# Fitting a minibinder to a Colwelliaceae oxidoreductase

The surface this binder covers is a largely hydrophobic stretch of helix, flanked by loops rich in aromatic side chains. It belongs to an FAD-binding oxidoreductase from Colwelliaceae, possibly a single domain of that protein.

The target: MIVICITLWFFNFSLFDRNTLTPFISDGCSMFPDGTIKQKELWLNCCIQHDYEYWQGGTYQQKVASDQALKICVTDVGQPEIAALMMTGVSVGGTAYLPTKFRWGYGWPYPRLYGALSIEEQKKVKALQPLTLNNAID

The starting binder, 71 residues with three helices: QEFDFDPKDPEFKKALKKTAKILKQAQALDKKGTITQDEIKKFILEYLDLLKKFMGDEWYEEAKKAYLFPK

Here is the predicted structure of the unmutated complex.
Amino acid sequence: MIVICITLWFFNFSLFDRNTLTPFISDGCSMFPDGTIKQKELWLNCCIQHDYEYWQGGTYQQKVASDQALKICVTDVGQPEIAALMMTGVSVGGTAYLPTKFRWGYGWPYPRLYGALSIEEQKKVKALQPLTLNNAID
Amino acid sequence: QEFDFDPKDPEFKKALKKTAKILKQAQALDKKGTITQDEIKKFILEYLDLLKKFMGDEWYEEAKKAYLFPK
């Protein structure tokens, strides 16, 4: 009786850690091409960097900064109109409140609201982040 | 999915300007945390509708599927 109760207690504690971060994976520019027909990966790295921020999530202010960094990155490769299109798409469609696979905080279980990562969550990010972002392209 | 349009087309720039208004409205509610999923989907649909003729029917249908019916 006592051994079973102790075993179930440890088993239940282990089974109920719902705040599990998946390892970082990026599929490039979700819903948009990764570049032009001539340069098919022209802004792929912009999207991978943006996906890394989205994967770990954080505050609303961090999301806004991430979306603006995407626009800047795509503008810097010479595509300011595409950059504006993409920033609007991720800003509206990447909300934490819609359970898409490309939502802000997509590395964590849904629901996940805007908010700073705890110290424990930061440790999980460090443990599961790739050595380089290119190693995580699916 | 390939984009076959000129991003410097004045009609595309007009559509982008209209999407900037959608963005501003959606961000105000998202920041407050008062936005509902139905309101988000409405803003997304308005965005997609404005861009359908530039981005193409295939892009439009895939985007609707991903945003309005997430897995």

All structures and outcomes here come from modelling and remain unverified by experiment. Each round mutates the template, meaning the best design so far, and is compared with it.

## Round 1: Q1M + K31G

What do a methionine at the binder's N-terminus and a glycine in helix 1 do? Q1M + K31G is predicted to be beneficial and becomes the template. Glutamine only grazed target P33, whereas methionine lies against target M31, F32 and P33, a nonpolar patch that plausibly suits it. Glycine gives up most of the lysine's contact with target Y60. Neither mutation can be credited alone.

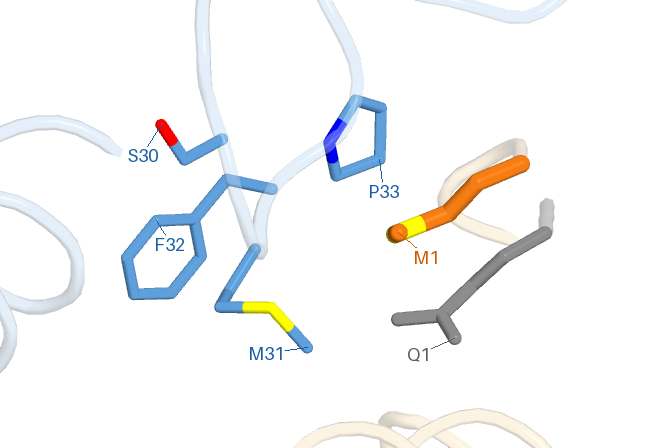
Q1M beside target M31, F32 and P33, with the old side chain gray, the new one orange and the target's residues blue. Throughout, dashed lines are the polar contacts of just the one model drawn; the text goes by what most predictions agree on, which may be fewer bonds.

## Round 2: F5W + P7L

How does the binder's N-terminal loop take larger side chains? F5W + P7L is predicted to be neutral, so the template stays. Both positions keep touching target I82, while tryptophan adds target F32 and L85 and leucine adds target E81. However, binder K8 loses its salt bridge to target E81, and binder Y47 stops packing against target L85. Gains and losses may cancel.

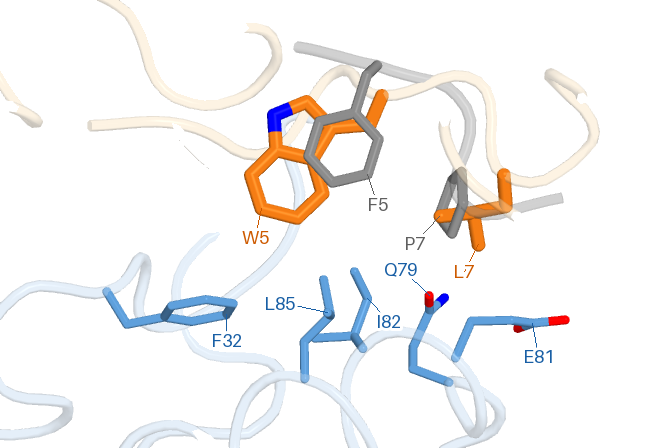
F5W and P7L near target F32, E81, I82 and L85.

## Round 3: D30G + I44V

What comes of trimming side chains in helices 1 and 2? With D30G + I44V, the modelled interface holds level, and the template is kept. Glycine drops the aspartate's hydrogen bonds to target T95 and Y114 and only skims target Y60. Valine retains target V92 but no longer reaches target G93. Those hydrogen bonds appear dispensable here.

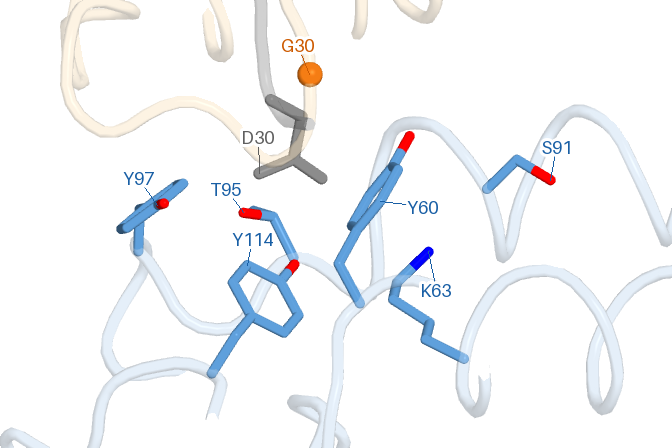
D30G near target Y60, T95 and Y114.

## Round 4: M1Q + T19I

What if glutamine returns to position 1 while helix 1 gains an isoleucine? M1Q + T19I is predicted to be neutral and is not carried forward. Glutamine merely brushes the target loop from S30 to P33, where methionine sat snugly. Isoleucine turns a glancing contact with target T88 into firm packing, which may compensate.

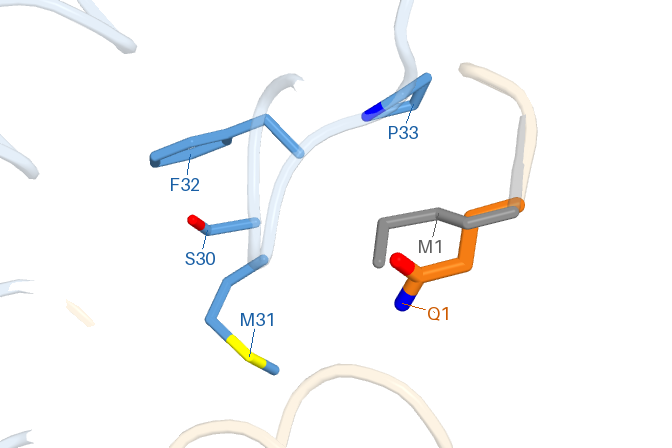
M1Q beside target S30, M31, F32 and P33.

## Round 5: M1Q + G31A

And if that glutamine comes with an alanine in helix 1? Under M1Q + G31A, the modelled interface deteriorates, leaving the template in place. Alanine restores packing against target Y60, but glutamine keeps only a faint touch on target P33. Losing methionine's hydrophobic contacts is a plausible cost, though alanine may contribute too.

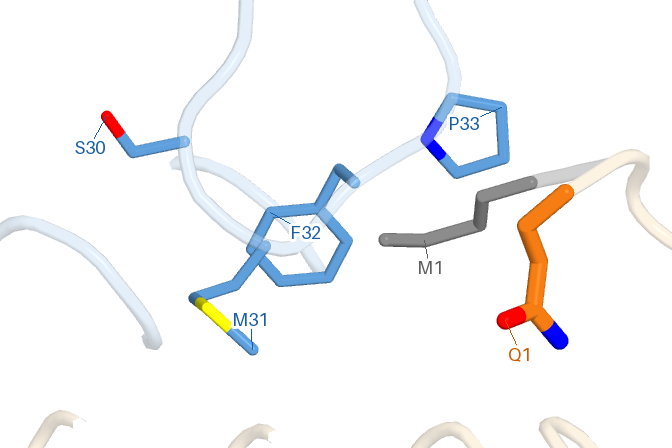
M1Q alongside target M31, F32 and P33.

## Round 6: F12V + Q37G

How do smaller residues fare at binder positions 12 and 37? F12V + Q37G is predicted to be deleterious and is dropped. In helix 1, phenylalanine covered target E81 and L85, while valine finds no lasting contact. In helix 2, glycine forfeits glutamine's packing against target L98 and its hydrogen bonds to target Y110 and the Y97 backbone. Either loss could matter.

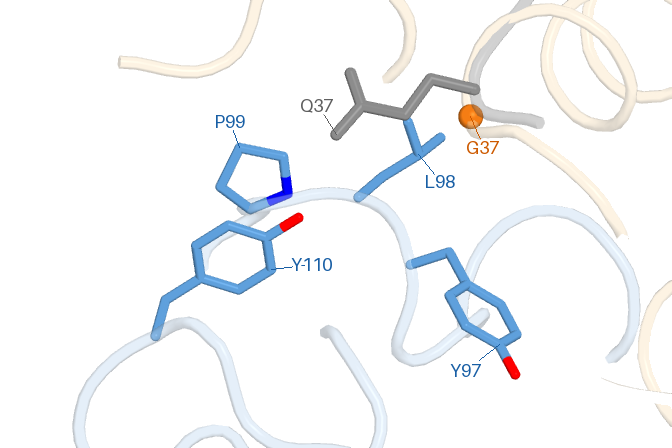
Q37G near target Y97, L98 and Y110.

## Round 7: F3M + F54Y

What follows from exchanging two binder phenylalanines? The modelled interface is about the same with F3M + F54Y, and the template stands. In the N-terminal loop, F3 nestled among target P33, W43, I82 and L85, but methionine rests against target F32 instead. A flexible hydrophobic side chain may be an adequate substitute. Position 54, in helix 2, makes no consistent target contact with either ring.

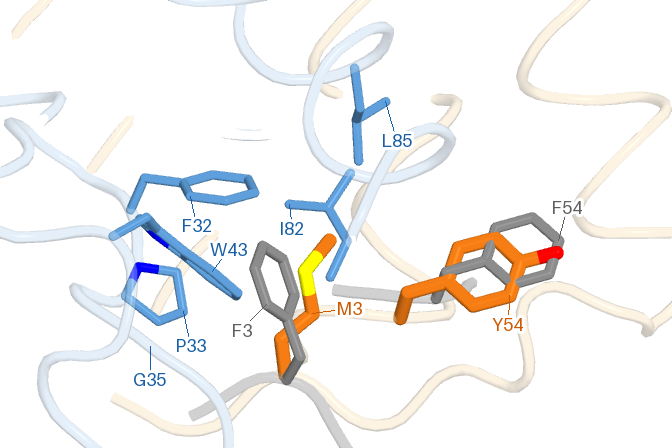
F3M and F54Y, with target F32, P33, W43, I82 and L85.

## Round 8: L16Y + Y67F

What about adding a tyrosine to helix 1 and removing one from helix 3? L16Y + Y67F is predicted to be deleterious, so it is set aside. Phenylalanine preserves the packing of binder Y67 against target M31, G93 and F102. Tyrosine at 16 keeps target E81 and A84 but loses target L85. That suggests a poorer fit than leucine's, although the missing hydroxyl at 67 cannot be ruled out.

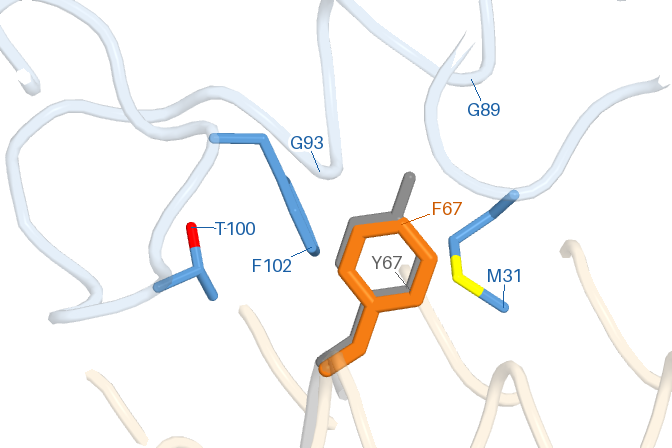
Y67F near target M31, G93 and F102.

## Round 9: I40V + K71Q

What do a shorter side chain in helix 2 and an uncharged final residue bring? With I40V + K71Q, the modelled interface improves, and this becomes the new template. Valine packs against target T95 and L98 just as isoleucine did. Glutamine lightly touches target P99, where lysine had no stable contact, and neighbouring binder P70 gains target L98. The C-terminus may settle more closely, but these small shifts do not clearly explain the gain.

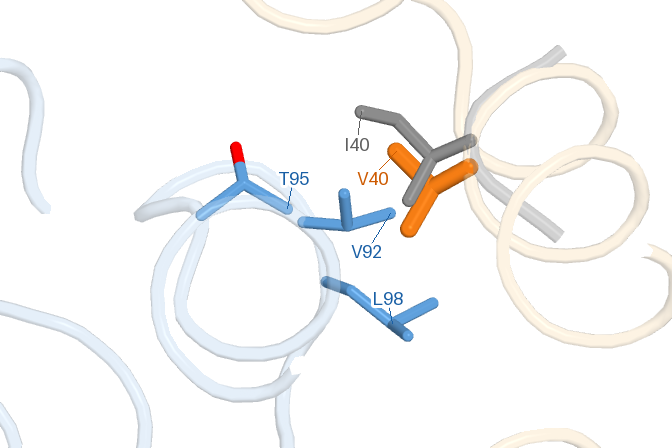
I40V near target V92, T95 and L98.

## Round 10: K8P + E62R

How does the binder respond to a proline in its N-terminal loop and a charge reversal in helix 3? K8P + E62R is predicted to be deleterious and is discarded. Proline still touches target E81 but cannot form lysine's salt bridge. Arginine packs against target M31, which glutamate only grazed. Meanwhile, binder M1 loses target M31 and F32, and binder F3 loses target L85. A displaced loop may matter more than the salt bridge, whose loss was tolerated in round 2.

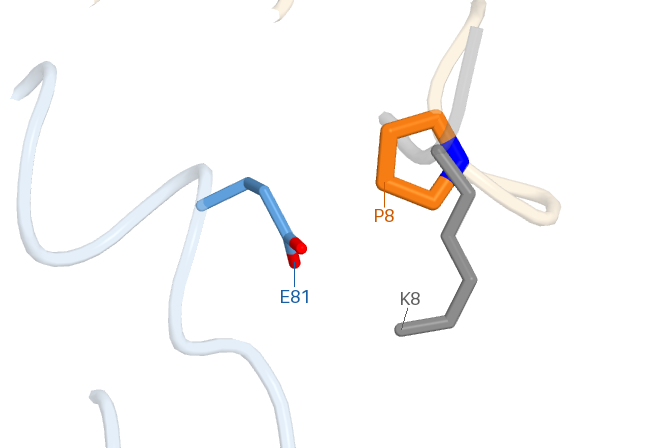
K8P beside target E81.

## Round 11: F3M + Q37I

What happens when methionine at 3 is paired with isoleucine at 37? F3M + Q37I is predicted to be neutral, and the template is unchanged. Methionine keeps target W43 and I82 and adds T36, while losing P33 and L85. Isoleucine cannot make glutamine's hydrogen bonds and only skims target Y97, L98, P99 and Y110. New packing elsewhere, including binder M55 against target F32, may offset this.

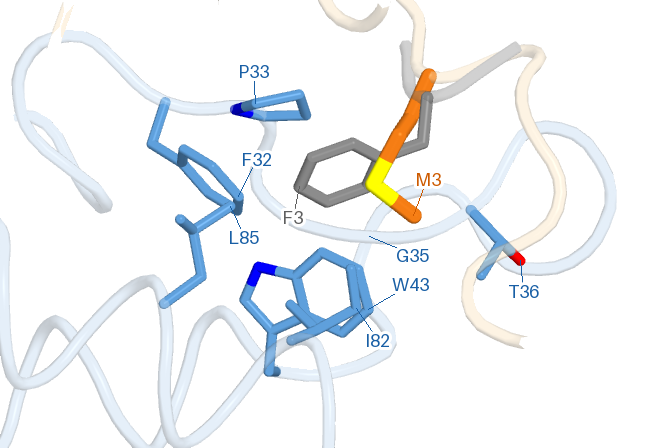
F3M near target P33, T36, W43, I82 and L85.

## Round 12: D30Y + Y47N

What results from placing a tyrosine at 30 and replacing the one at 47? With D30Y + Y47N, the modelled interface deteriorates sharply, and the template is retained. The binder has no reliable placement, so new contacts cannot be read. In the template, binder D30 hydrogen-bonds to target T95 and Y114. Binder Y47, in helix 2, lies across target F32, L85, T88 and G89 and hydrogen-bonds to the L85 backbone. Asparagine could hardly fill that space, making it the likelier cause, though neither mutation is tested alone.

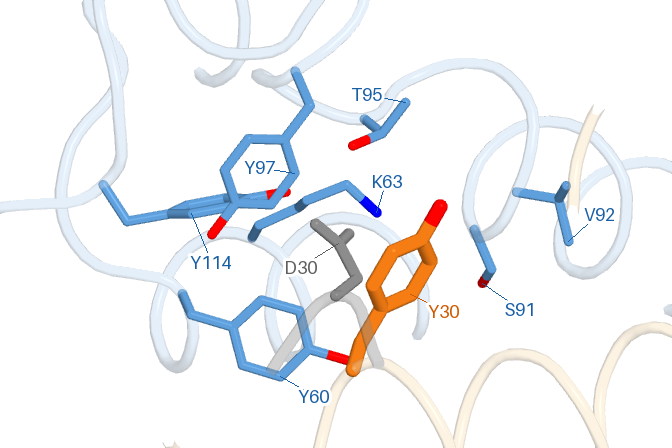
D30Y with target Y60, T95, Y97 and Y114.

## Round 13: D30E + V40I

What does one extra carbon at each of these binder positions do? D30E + V40I is predicted to be neutral and is not adopted. Glutamate preserves the hydrogen bonds to target T95 and Y114, and both new side chains add packing against target Y97. Binder A26 loses target V92 and binder P70 loses target L98. Both changes are conservative, and the result cautions against crediting valine alone for round 9.

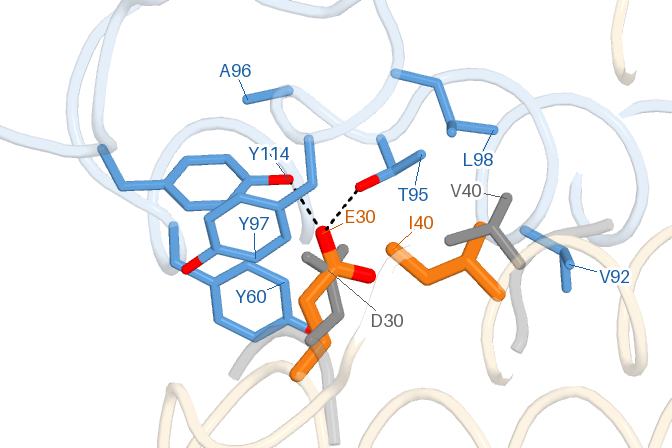
D30E and V40I near target T95, Y97, L98 and Y114.

## Round 14: Q37I + Y67R

How does isoleucine at 37 fare alongside arginine in helix 3? Q37I + Y67R is predicted to be deleterious, so the template remains. Isoleucine again gives up glutamine's hydrogen bonds. Arginine keeps target F102 and gains a hydrogen bond to the target S30 backbone, but abandons tyrosine's packing against target M31 and G93. Since Q37I was tolerated in round 11, replacing a ring with a charge on this nonpolar patch is the stronger suspect.

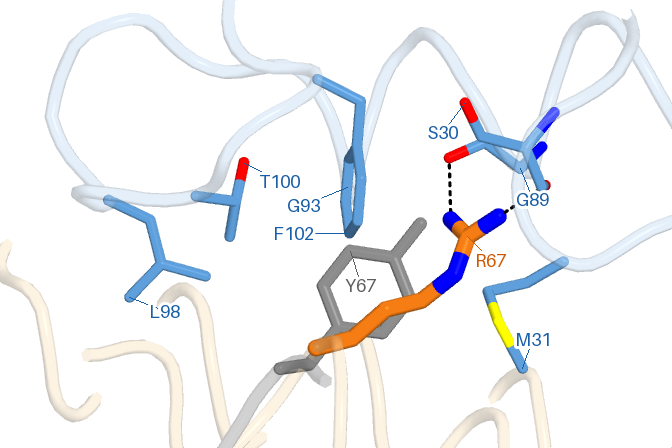
Y67R near target S30, M31, G93 and F102.

## Round 15: F12H + L16E

What is the effect of two polar residues in helix 1? The modelled interface deteriorates with F12H + L16E, and the pair is left behind. Binder F12 and L16 both packed against target E81 and L85. Histidine holds no persistent contact, and glutamate only brushes target E81, A84 and L85. Lost hydrophobic cover probably hurts, perhaps compounded by placing an acid near target E81.

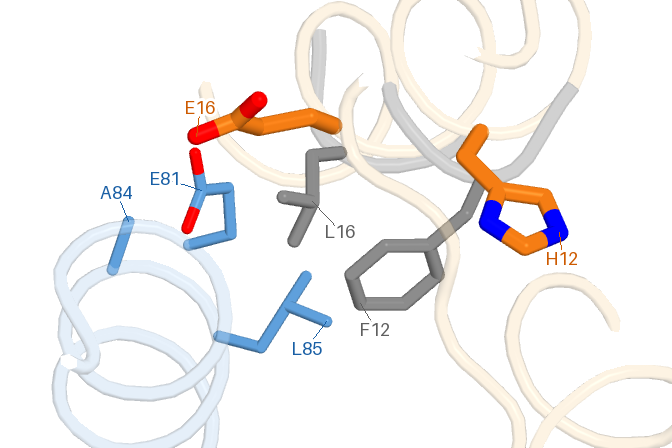
F12H and L16E near target E81, A84 and L85.

## Round 16: P7T + D30F

What about threonine in the N-terminal loop and phenylalanine in helix 1? P7T + D30F is predicted to be neutral, and the template holds. Threonine keeps proline's contact with target I82 and adds E81. Phenylalanine trades aspartate's hydrogen bonds for packing against target V92, while retaining target Y60. A ring can apparently fit at binder position 30, which further implicates Y47N in round 12.

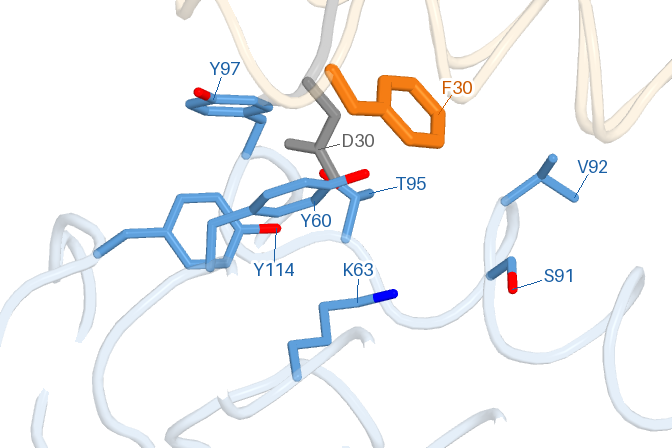
D30F near target Y60, V92, T95 and Y114.

## What this target wants from a binder

The best design comes from round 9 and carries Q1M + K31G + I40V + K71Q. Its predicted interface is confident and improves on the start.

Its sequence: MEFDFDPKDPEFKKALKKTAKILKQAQALDGKGTITQDEVKKFILEYLDLLKKFMGDEWYEEAKKAYLFPQ

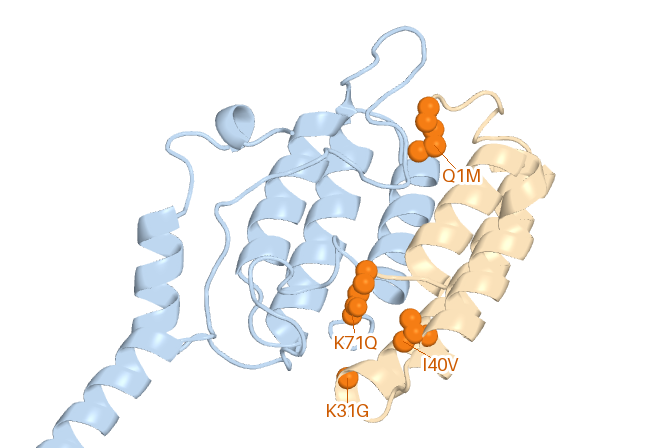
The final complex, with the target pale blue, the binder pale orange and the side chains that differ from the start as orange spheres.

Because mutations came in pairs, the roles of single positions are inferences. The predictions favor hydrophobic cover of the target helix around L85, supplied by binder F12, L16 and especially Y47, which also hydrogen-bonds to that helix. They also favor methionine at binder position 1 against the target's M31 to P33 loop, and an aromatic ring at 67, preferably tyrosine, against target M31 and F102.

Near target L98, the favored combination is valine at binder position 40 with glutamine at 71, though isoleucine at 40 can serve. Binder K8 and Q37 supply polar contacts that seem worth keeping but are not essential. Other binder positions look more forgiving: 3 accepts methionine, 7 leucine or threonine, and 30 glycine, glutamate or phenylalanine, each within the pairs tried.

The predictions argue against small or polar replacements at binder positions 12 and 47, tyrosine or glutamate at 16, arginine at 67 and proline at 8. Overall, they favor preserving the central hydrophobic packing over adding contacts around it.